Target, a DUF2218 domain-containing protein from Burkholderiales: MTHHASTRIPTADASKYILKLCRHFAHKVPAAFTAQDGQVRFLQGQCVMKADAESLGVYLRAESLEGIQAMQFIIDDHLKRFVRFETLAYGWDATVPPHIQPELAALTTPESTS

Starting binder, an 83-residue minibinder: MSREELREEFRRLVRLLRYQYEDEMRDIRRLLRQIREAIGSSPEEAREKIRLLRQALEDFEELLRYMVRKFREFGRKAREALQ

Backbone model:
């Protein structure tokens, strides 16, 4: 059964955090990213990140609740590490916006990049 | 891959890595300033900022390892394309 989670984190530094998170994860898992968009294939499931001037969006998909919870922990833990000059206030919702769902679903299959 | 495509990939790689390097250096310089200011007035704040500096230096080291990996990957592509 597919499970989802999402958060919208108010911050002016969303691009900074996408880059810090994604380059860190790229050591162990497939990740493709720019300063505005991130796609990470965790062992536990799939993650999409989106940055705009006012927020960082993080969107998760997994085939188990345990997978969602693992990725939520990973994101929460690494934000604590990388966020140094502000305090972030956010919480997780159990849904993902419909326009993001296809992008998450596309990450369920392995993809070789040229 | 054409030599022109390789040149464009190199430029994109350098631009993204430079942005990240400059961002980490800004964090480190800011923390160094904050420590300098806190030593004279707030030992507790100074200790916290020193802890944050250690984390920032660890993140910088990780960025350097990432950069080395990306340039090694580029080097392999370049060897194949320039063959």
């Amino acid at each position: 059964m597919t499970h989802h989670a999402s958060t919208r984190i108010p911050t002016a530094d969303a691009s900074k955090y996408i880059l810090k998170l994604c380059r860190h994860f790229a050591h162990k898992v497939p990740a493709a990213f720019t300063a505005q968009d991130g796609q990470v294939r965790f062992l536990q499931g799939q993650c999409v990140m989106k940055a705009d001037a006012e927020s960082l969006g993080v969107y998760l998909r997994a085939e188990s609740l345990e997978g969602i919870q693992a990725m939520q922990f990973i994101i929460d833990d690494h934000l604590k590490r990388f966020v140094r000059f502000e305090t972030l206030a956010y919480g997780w919702d159990a849904t993902v916006p419909p326009h993001i769902q296809p992008e998450l679903a596309a990450l369920t299959t392995p993809e070789s990049t040229s | 891959m054409s030599r022109e495509e390789l040149r464009e990939e190199f430029r994109r790689l350098v631009r993204l890595l430079r942005y990240q390097y400059e961002d980490e250096m800004r964090d480190i310089r800011r923390l160094l300033r904050q420590i300098r200011e806190a030593i004279g007035s707030s030992p507790e704040e100074a200790r916290e900022k020193i802890r944050l500096l250690r984390q920032a230096l660890e993140d910088f080291e990780e960025l350097l390892r990432y950069m080395v990996r990306k340039f090694r990957e580029f080097g392999r592509k370049a060897r194949e394309a320039l063959q």

The target's site is rich in basic side chains, including Lys16, Lys20, Arg23, Arg81 and Arg84, set among Leu19, His24, His27, Phe33, Phe82 and Phe85. The binder faces it with two helices, and each mutant is compared with the parent, the best design so far. All structures and outcomes are computed, and none has been confirmed by experiment.

Is there a binding penalty for aspartate in place of the binder's Glu24 and asparagine in place of Arg30?

Prediction: Yes, a penalty. Asp24 keeps the salt bridges to the target's Lys20 and Arg23 but no longer packs against Arg23, while Asn30 only grazes the target's Phe85. Both side chains are shorter, so lost reach may be responsible.

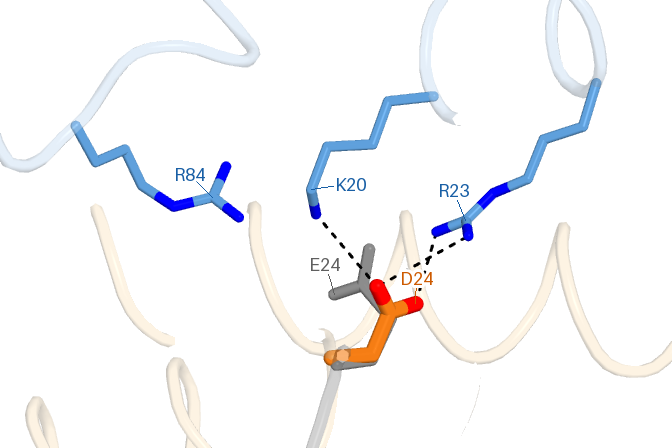
Aspartate in place of Glu24 near Lys20, Arg23 and Arg84, with the old side chain gray, the new one orange and target residues blue. Throughout, dashed lines are the polar contacts of just the one model drawn; the discussion ignores those that don't recur across predictions.

How does glutamate in place of the binder's Asp59 alter the interaction?

Prediction: It is diminished. Asp59 pairs with the target's Arg81 and Arg84, whereas Glu59 pairs with Arg23, still touching Phe82. The binder's Asp23, Glu24 and Asp27 each lose a salt bridge, suggesting that the longer acid unsettles the surrounding charge network.

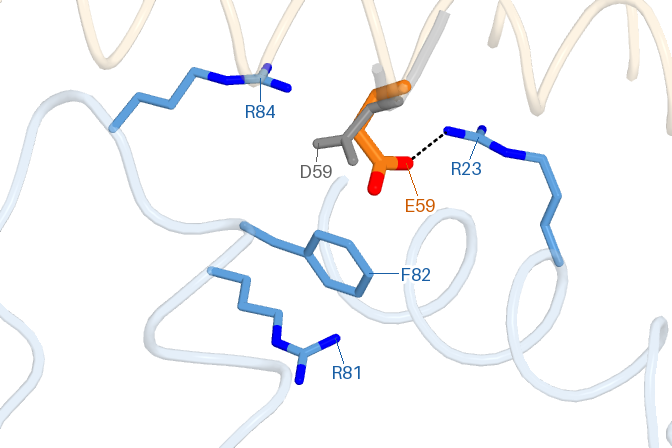
Glutamate in place of Asp59, with the target's Arg23, Arg81, Phe82 and Arg84.

Should isoleucine in place of the binder's Gln20, with tyrosine in place of Asp27, be avoided?

Prediction: Yes, binding drops sharply, and no reliable bound arrangement emerges. In the parent, Gln20 hydrogen-bonds to the target's Arg23, and Asp27 pairs with Lys16, Lys20 and Arg84. Isoleucine cannot make that hydrogen bond and tyrosine lacks the charge, so either could be at fault.

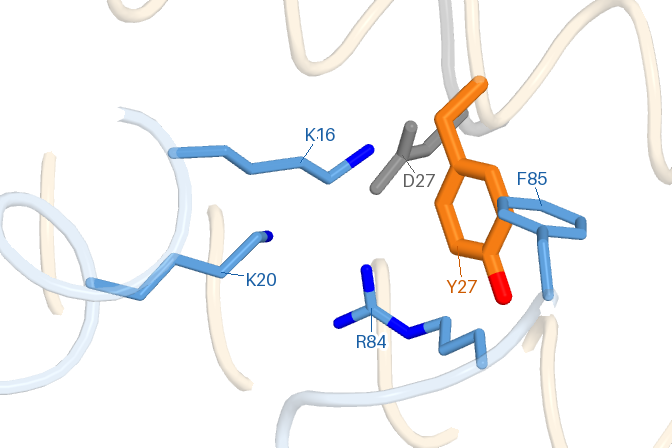
Tyrosine in place of Asp27, overlaid on the parent's pose, with the target's Lys16, Lys20, Arg84 and Phe85.

With methionine in place of the binder's Arg30, does binding suffer?

Prediction: Yes, it suffers. Methionine rests on the target's Phe85 as arginine does, but the binder's Asp23 loses its salt bridge to Lys16 and Ala56 leaves Arg84. The local contact does not explain the decline.

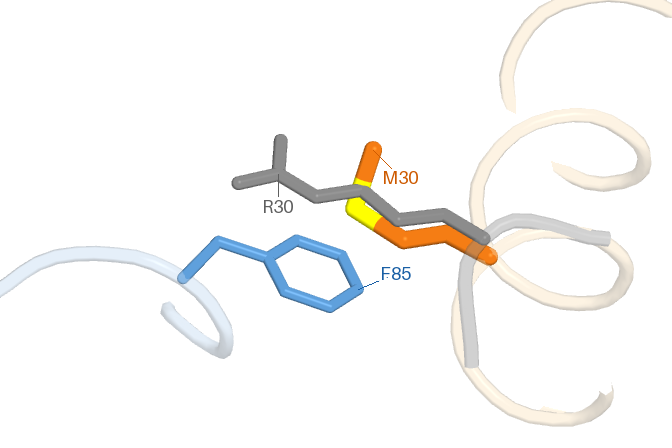
Methionine in place of Arg30, beside the target's Phe85.

Is the complex more or less stable with glutamate in place of the binder's Asp27 and leucine in place of Glu62?

Prediction: Much less stable, with the binder's position uncertain. Leucine cannot reproduce Glu62's hydrogen bond to the target's His24 or its salt bridge to Arg81. Glu27 keeps its charge but may fit poorly among Asp27's basic partners.

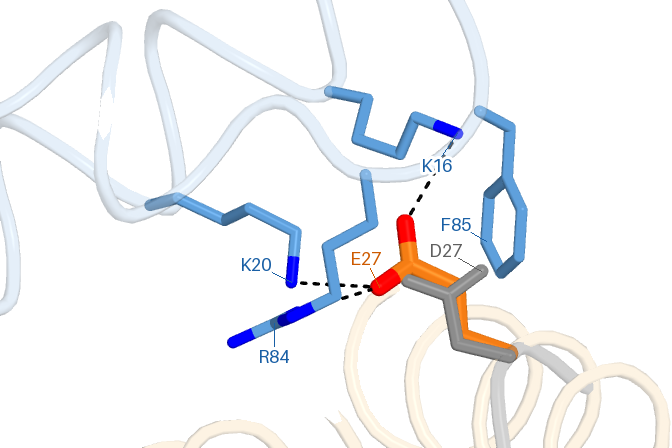
Glutamate in place of Asp27, with the target's Lys16, Lys20, Arg84 and Phe85.

Leucine in place of the binder's Ala56 and glutamate in place of Asp59: good or bad for binding?

Prediction: Bad; binding drops. Leu56 lies against the target's Arg84 as alanine does, and Glu59 trades Arg81 for Lys20. The binder's Asp27 and Glu62 lose salt bridges and Leu31 leaves the target's Phe85, so the longer acid again appears to disturb its neighbours.

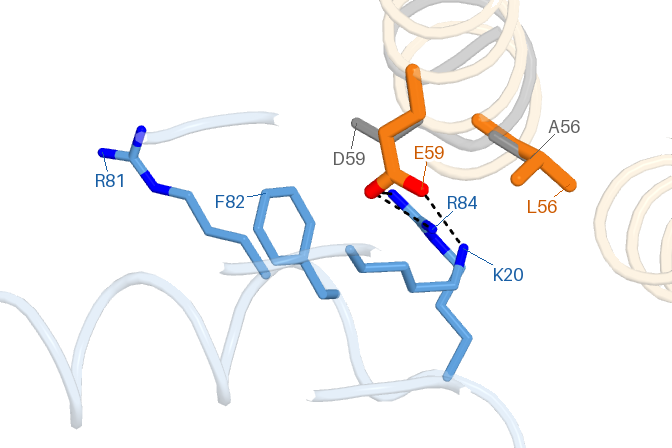
Glutamate in place of Asp59 and leucine in place of Ala56, with the target's Lys20, Arg81, Phe82 and Arg84.

Any cost to binding from lysine in place of the binder's Arg30 and phenylalanine in place of Glu62?

Prediction: Yes, there is a cost. Lys30 stays on the target's Phe85, and Phe62 packs against His24 and His27. That packing may not repay the lost hydrogen bond to His24 and salt bridge to Arg81, though lysine could share the blame.

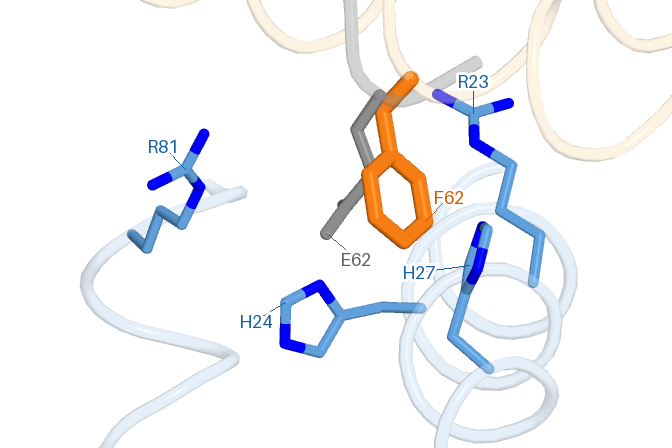
Phenylalanine in place of Glu62, with the target's Arg23, His24, His27 and Arg81.

What happens to the interaction with alanine in place of the binder's Glu24 and lysine in place of Glu62?

Prediction: It is greatly diminished. The two glutamates pair with the target's Lys20, Arg23 and Arg81, but neither replacement holds a lasting contact, and packing on Phe33, Phe82 and Arg84 also fades. Removing two acids and adding a base probably suits this positive surface poorly.

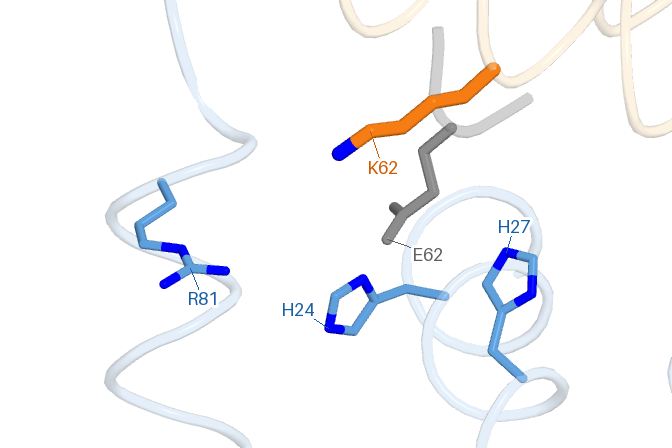
Lysine in place of Glu62, with the target's His24, His27 and Arg81.

Is leucine in place of the binder's Tyr19, with phenylalanine in place of Leu57, one to avoid?

Prediction: No, binding improves, and this mutant becomes the parent. Tyrosine packs on the target's Leu19, while the new leucine only brushes that residue and Ala35; position 57 has no stable target contact either way.

The binder's Gln55 gains a backbone hydrogen bond with the target's Arg84 and Asp59 gains Lys20, while Asp23 loses its salt bridge to Lys16 and Ala56 leaves Arg84. The binder may settle differently, but neither replacement can be credited alone.

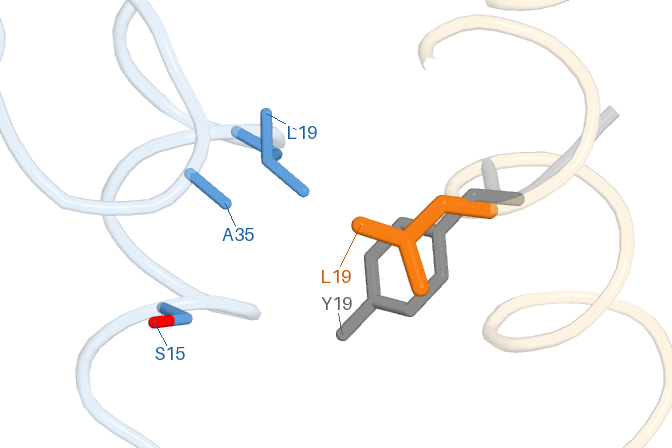
Leucine in place of Tyr19, with the target's Ser15, Leu19 and Ala35.

Would binding suffer with glutamine in place of the binder's Asp59?

Prediction: Yes, it would. Gln59 still packs on the target's Phe82, but salt bridges to Lys20 and Arg84 become hydrogen bonds, and the binder's Gln55 loses its backbone bond. Together with the glutamate result, this suggests that both charge and shortness matter here.

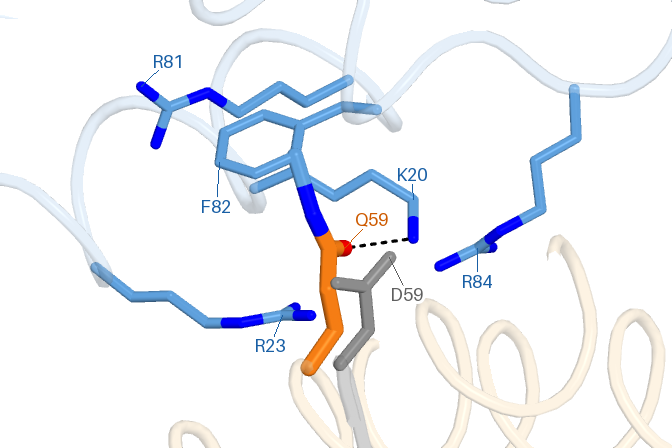
Glutamine in place of Asp59, with the target's Lys20, Arg23, Arg81, Phe82 and Arg84.

How stable is the complex with glutamate in place of the binder's Gln20 and leucine in place of Arg30?

Prediction: Far less stable than the parent's. Leu30 keeps the contact with the target's Phe85, and Glu20 turns a hydrogen bond to Arg23 into a salt bridge. However, the binder's Glu24 swaps Arg23 for Arg84 and Asp59 loses Lys20, so the added acid may compete with existing pairs.

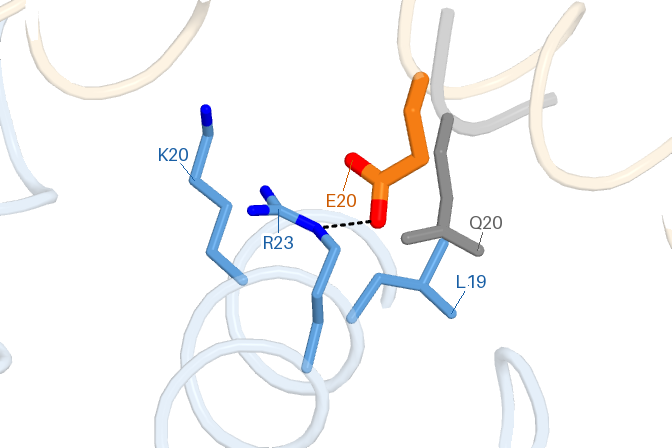
Glutamate in place of Gln20, with the target's Leu19, Lys20 and Arg23.

Glutamate in place of the binder's Gln20 and glutamine in place of Glu24: a good idea for binding?

Prediction: A bad one; affinity falls steeply. Glu20 pairs with the target's Arg23, but Gln24 only skims Lys20 and Arg23, the glutamate's former salt-bridge partners. The binder's Asp59 also loses Lys20. Net charge is unchanged, so the acid's placement seems to matter.

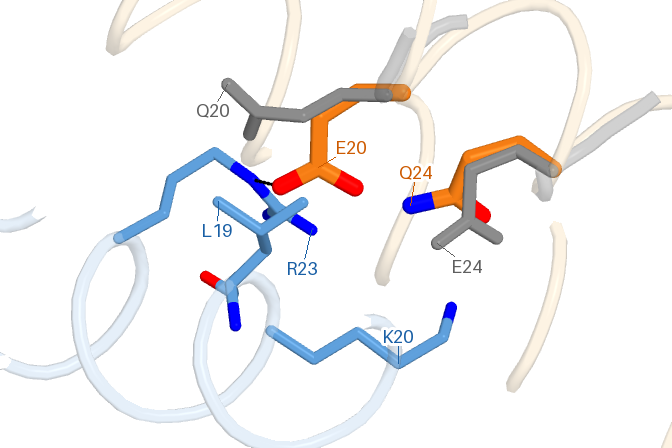
Glutamate in place of Gln20 and glutamine in place of Glu24, with the target's Leu19, Lys20 and Arg23.

Is binding penalized by arginine in place of the binder's Glu62 and methionine in place of Arg65?

Prediction: Yes, heavily. Arg62 gives up glutamate's contacts with the target's His24 and His27 and brings positive charge near Arg81, which probably repels it. Met65 loses a faint contact with His27.

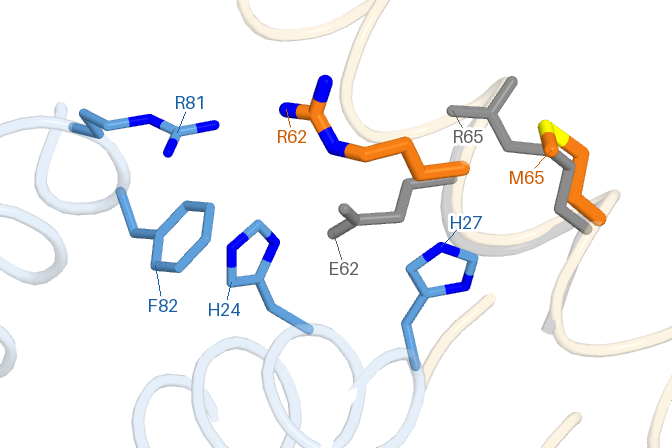
Arginine in place of Glu62 and methionine in place of Arg65, with the target's His24, His27, Arg81 and Phe82.

How does the interaction change with lysine in place of the binder's Arg30 and tryptophan in place of Leu63?

Prediction: It weakens greatly, and the binder finds no dependable placement. In the parent, these positions pack on the target's Phe85 and Arg23, respectively. Tryptophan may be too bulky beside Arg23, although lysine's share is unresolved.

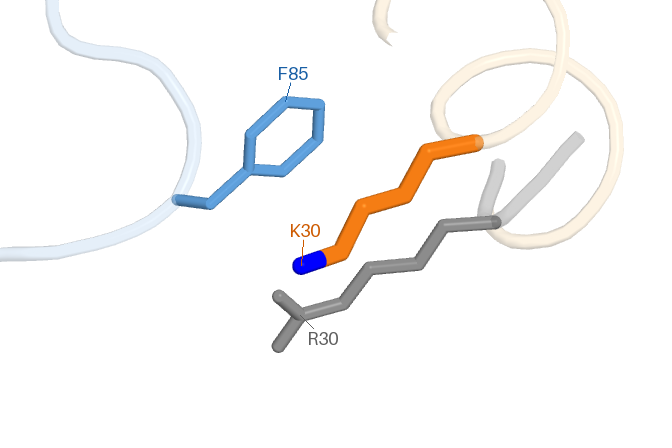
Lysine in place of Arg30, with the target's Phe85.

Should the binder avoid phenylalanine in place of its Leu19 and methionine in place of Asp59?

Prediction: Yes, binding falls a long way. Phe19 makes fuller contact with the target's Leu19, and Met59 packs on Lys20 and Phe82. But the salt bridges from position 59 to Lys20 and Arg84 vanish, and the extra packing probably cannot compensate.

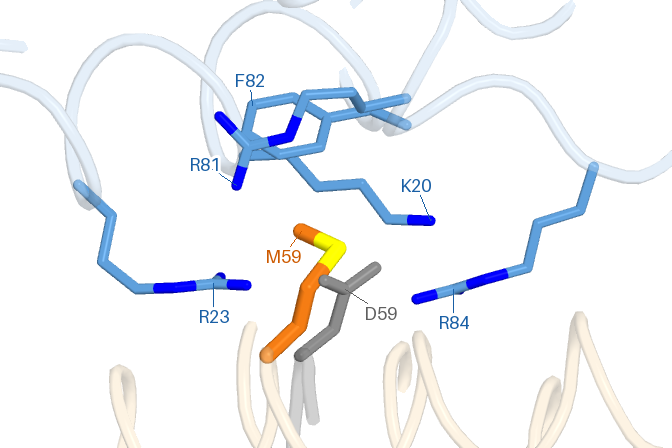
Methionine in place of Asp59, with the target's Lys20, Arg23, Arg81, Phe82 and Arg84.

Does binding suffer with arginine in place of the binder's Glu22 and threonine in place of Ser41?

Prediction: No, it improves, and both replacements pass into the new parent. Neither position, one in the first helix and one in a loop, holds a lasting target contact before or after, so the contacts leave this gain unexplained.

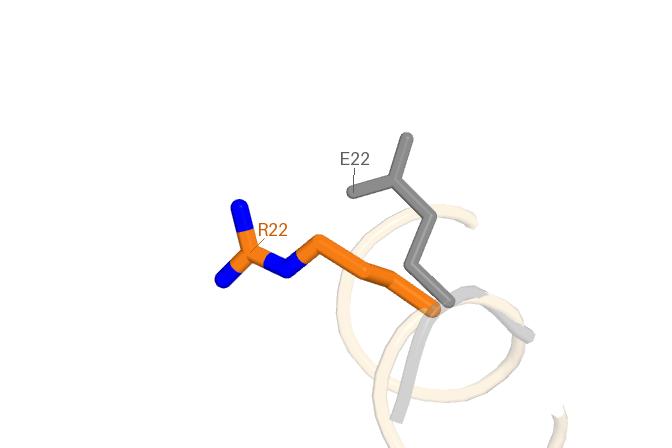
Arginine in place of Glu22, with no target residue close enough to draw.

With valine in place of the binder's Asp23, is the complex more or less stable?

Prediction: More stable, making this mutant the parent. The aspartate by now packs on the target's Lys16 without a salt bridge, and valine keeps that packing. A nonpolar group may better suit the lysine's hydrocarbon stem, even though the binder's Leu16 loses touch with the target's Leu19.

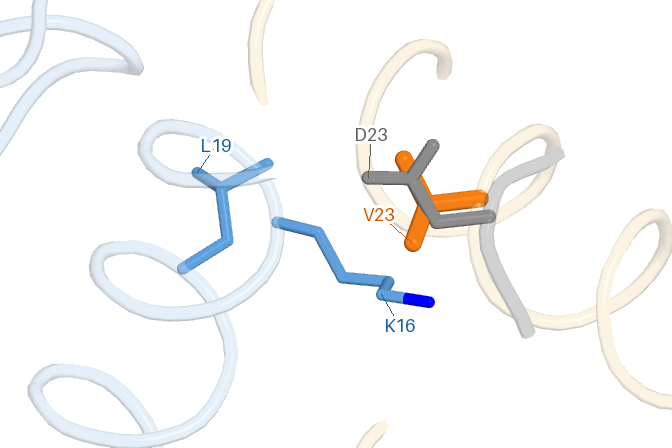
Valine in place of Asp23, with the target's Lys16 and Leu19.

Histidine in place of the binder's Leu63: good or bad for binding?

Prediction: Bad; affinity drops. Both side chains pack on the target's Arg23, while the binder's Tyr66 gains contact with Ala26 and its Leu16 leaves Thr34. Leucine may fit against the arginine's stem better than a polar ring does.

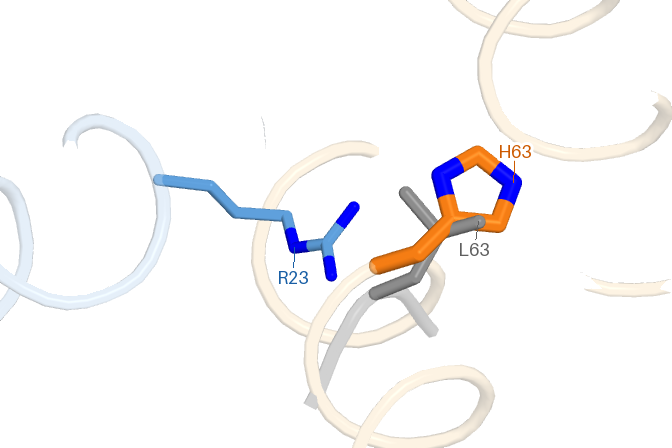
Histidine in place of Leu63, beside the target's Arg23.

Which design comes out best overall?

Prediction: The one carrying Leu19, Arg22, Val23, Thr41 and Phe57, which is expected to bind far better than the starting binder and has a confidently modelled interface.

Its sequence: MSREELREEFRRLVRLLRLQYRVEMRDIRRLLRQIREAIGTSPEEAREKIRLLRQAFEDFEELLRYMVRKFREFGRKAREALQ

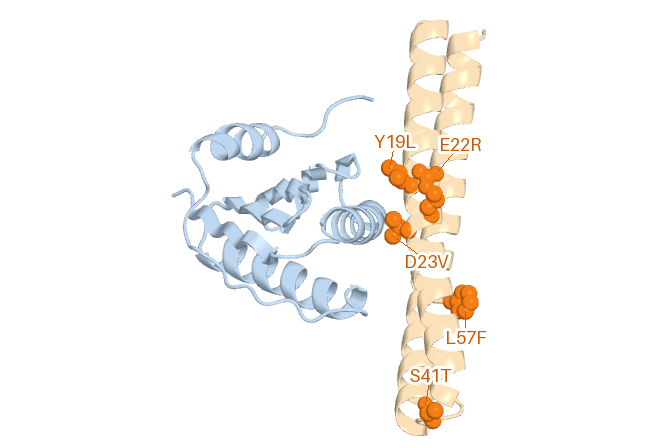
The final complex, with the target pale blue, the binder pale orange and side chains that differ from the start as orange spheres.

What does this target want from a binder?

The predictions favor well-placed acids: the binder's Glu24 against the target's Lys20 and Arg23, Asp27 against Lys16 and Lys20, Asp59 against Lys20 and Arg84, and Glu62 at His24 and His27. Position 59 gives the clearest evidence, since glutamate and glutamine each fare worse on their own; the other acids change only in paired replacements.

Around these, the predictions favor neutral Gln20 hydrogen-bonding to the target's Arg23, nonpolar Val23 on Lys16, Arg30 on Phe85 and Leu63 on Arg23. The binder's Leu16 and Tyr66 add packing on the target's Phe33, and Leu31 on Phe85, though none of these is varied. The predictions argue against removing or lengthening the key acids, adding an acid at position 20, placing a positive charge at 62 or putting a ring at 63.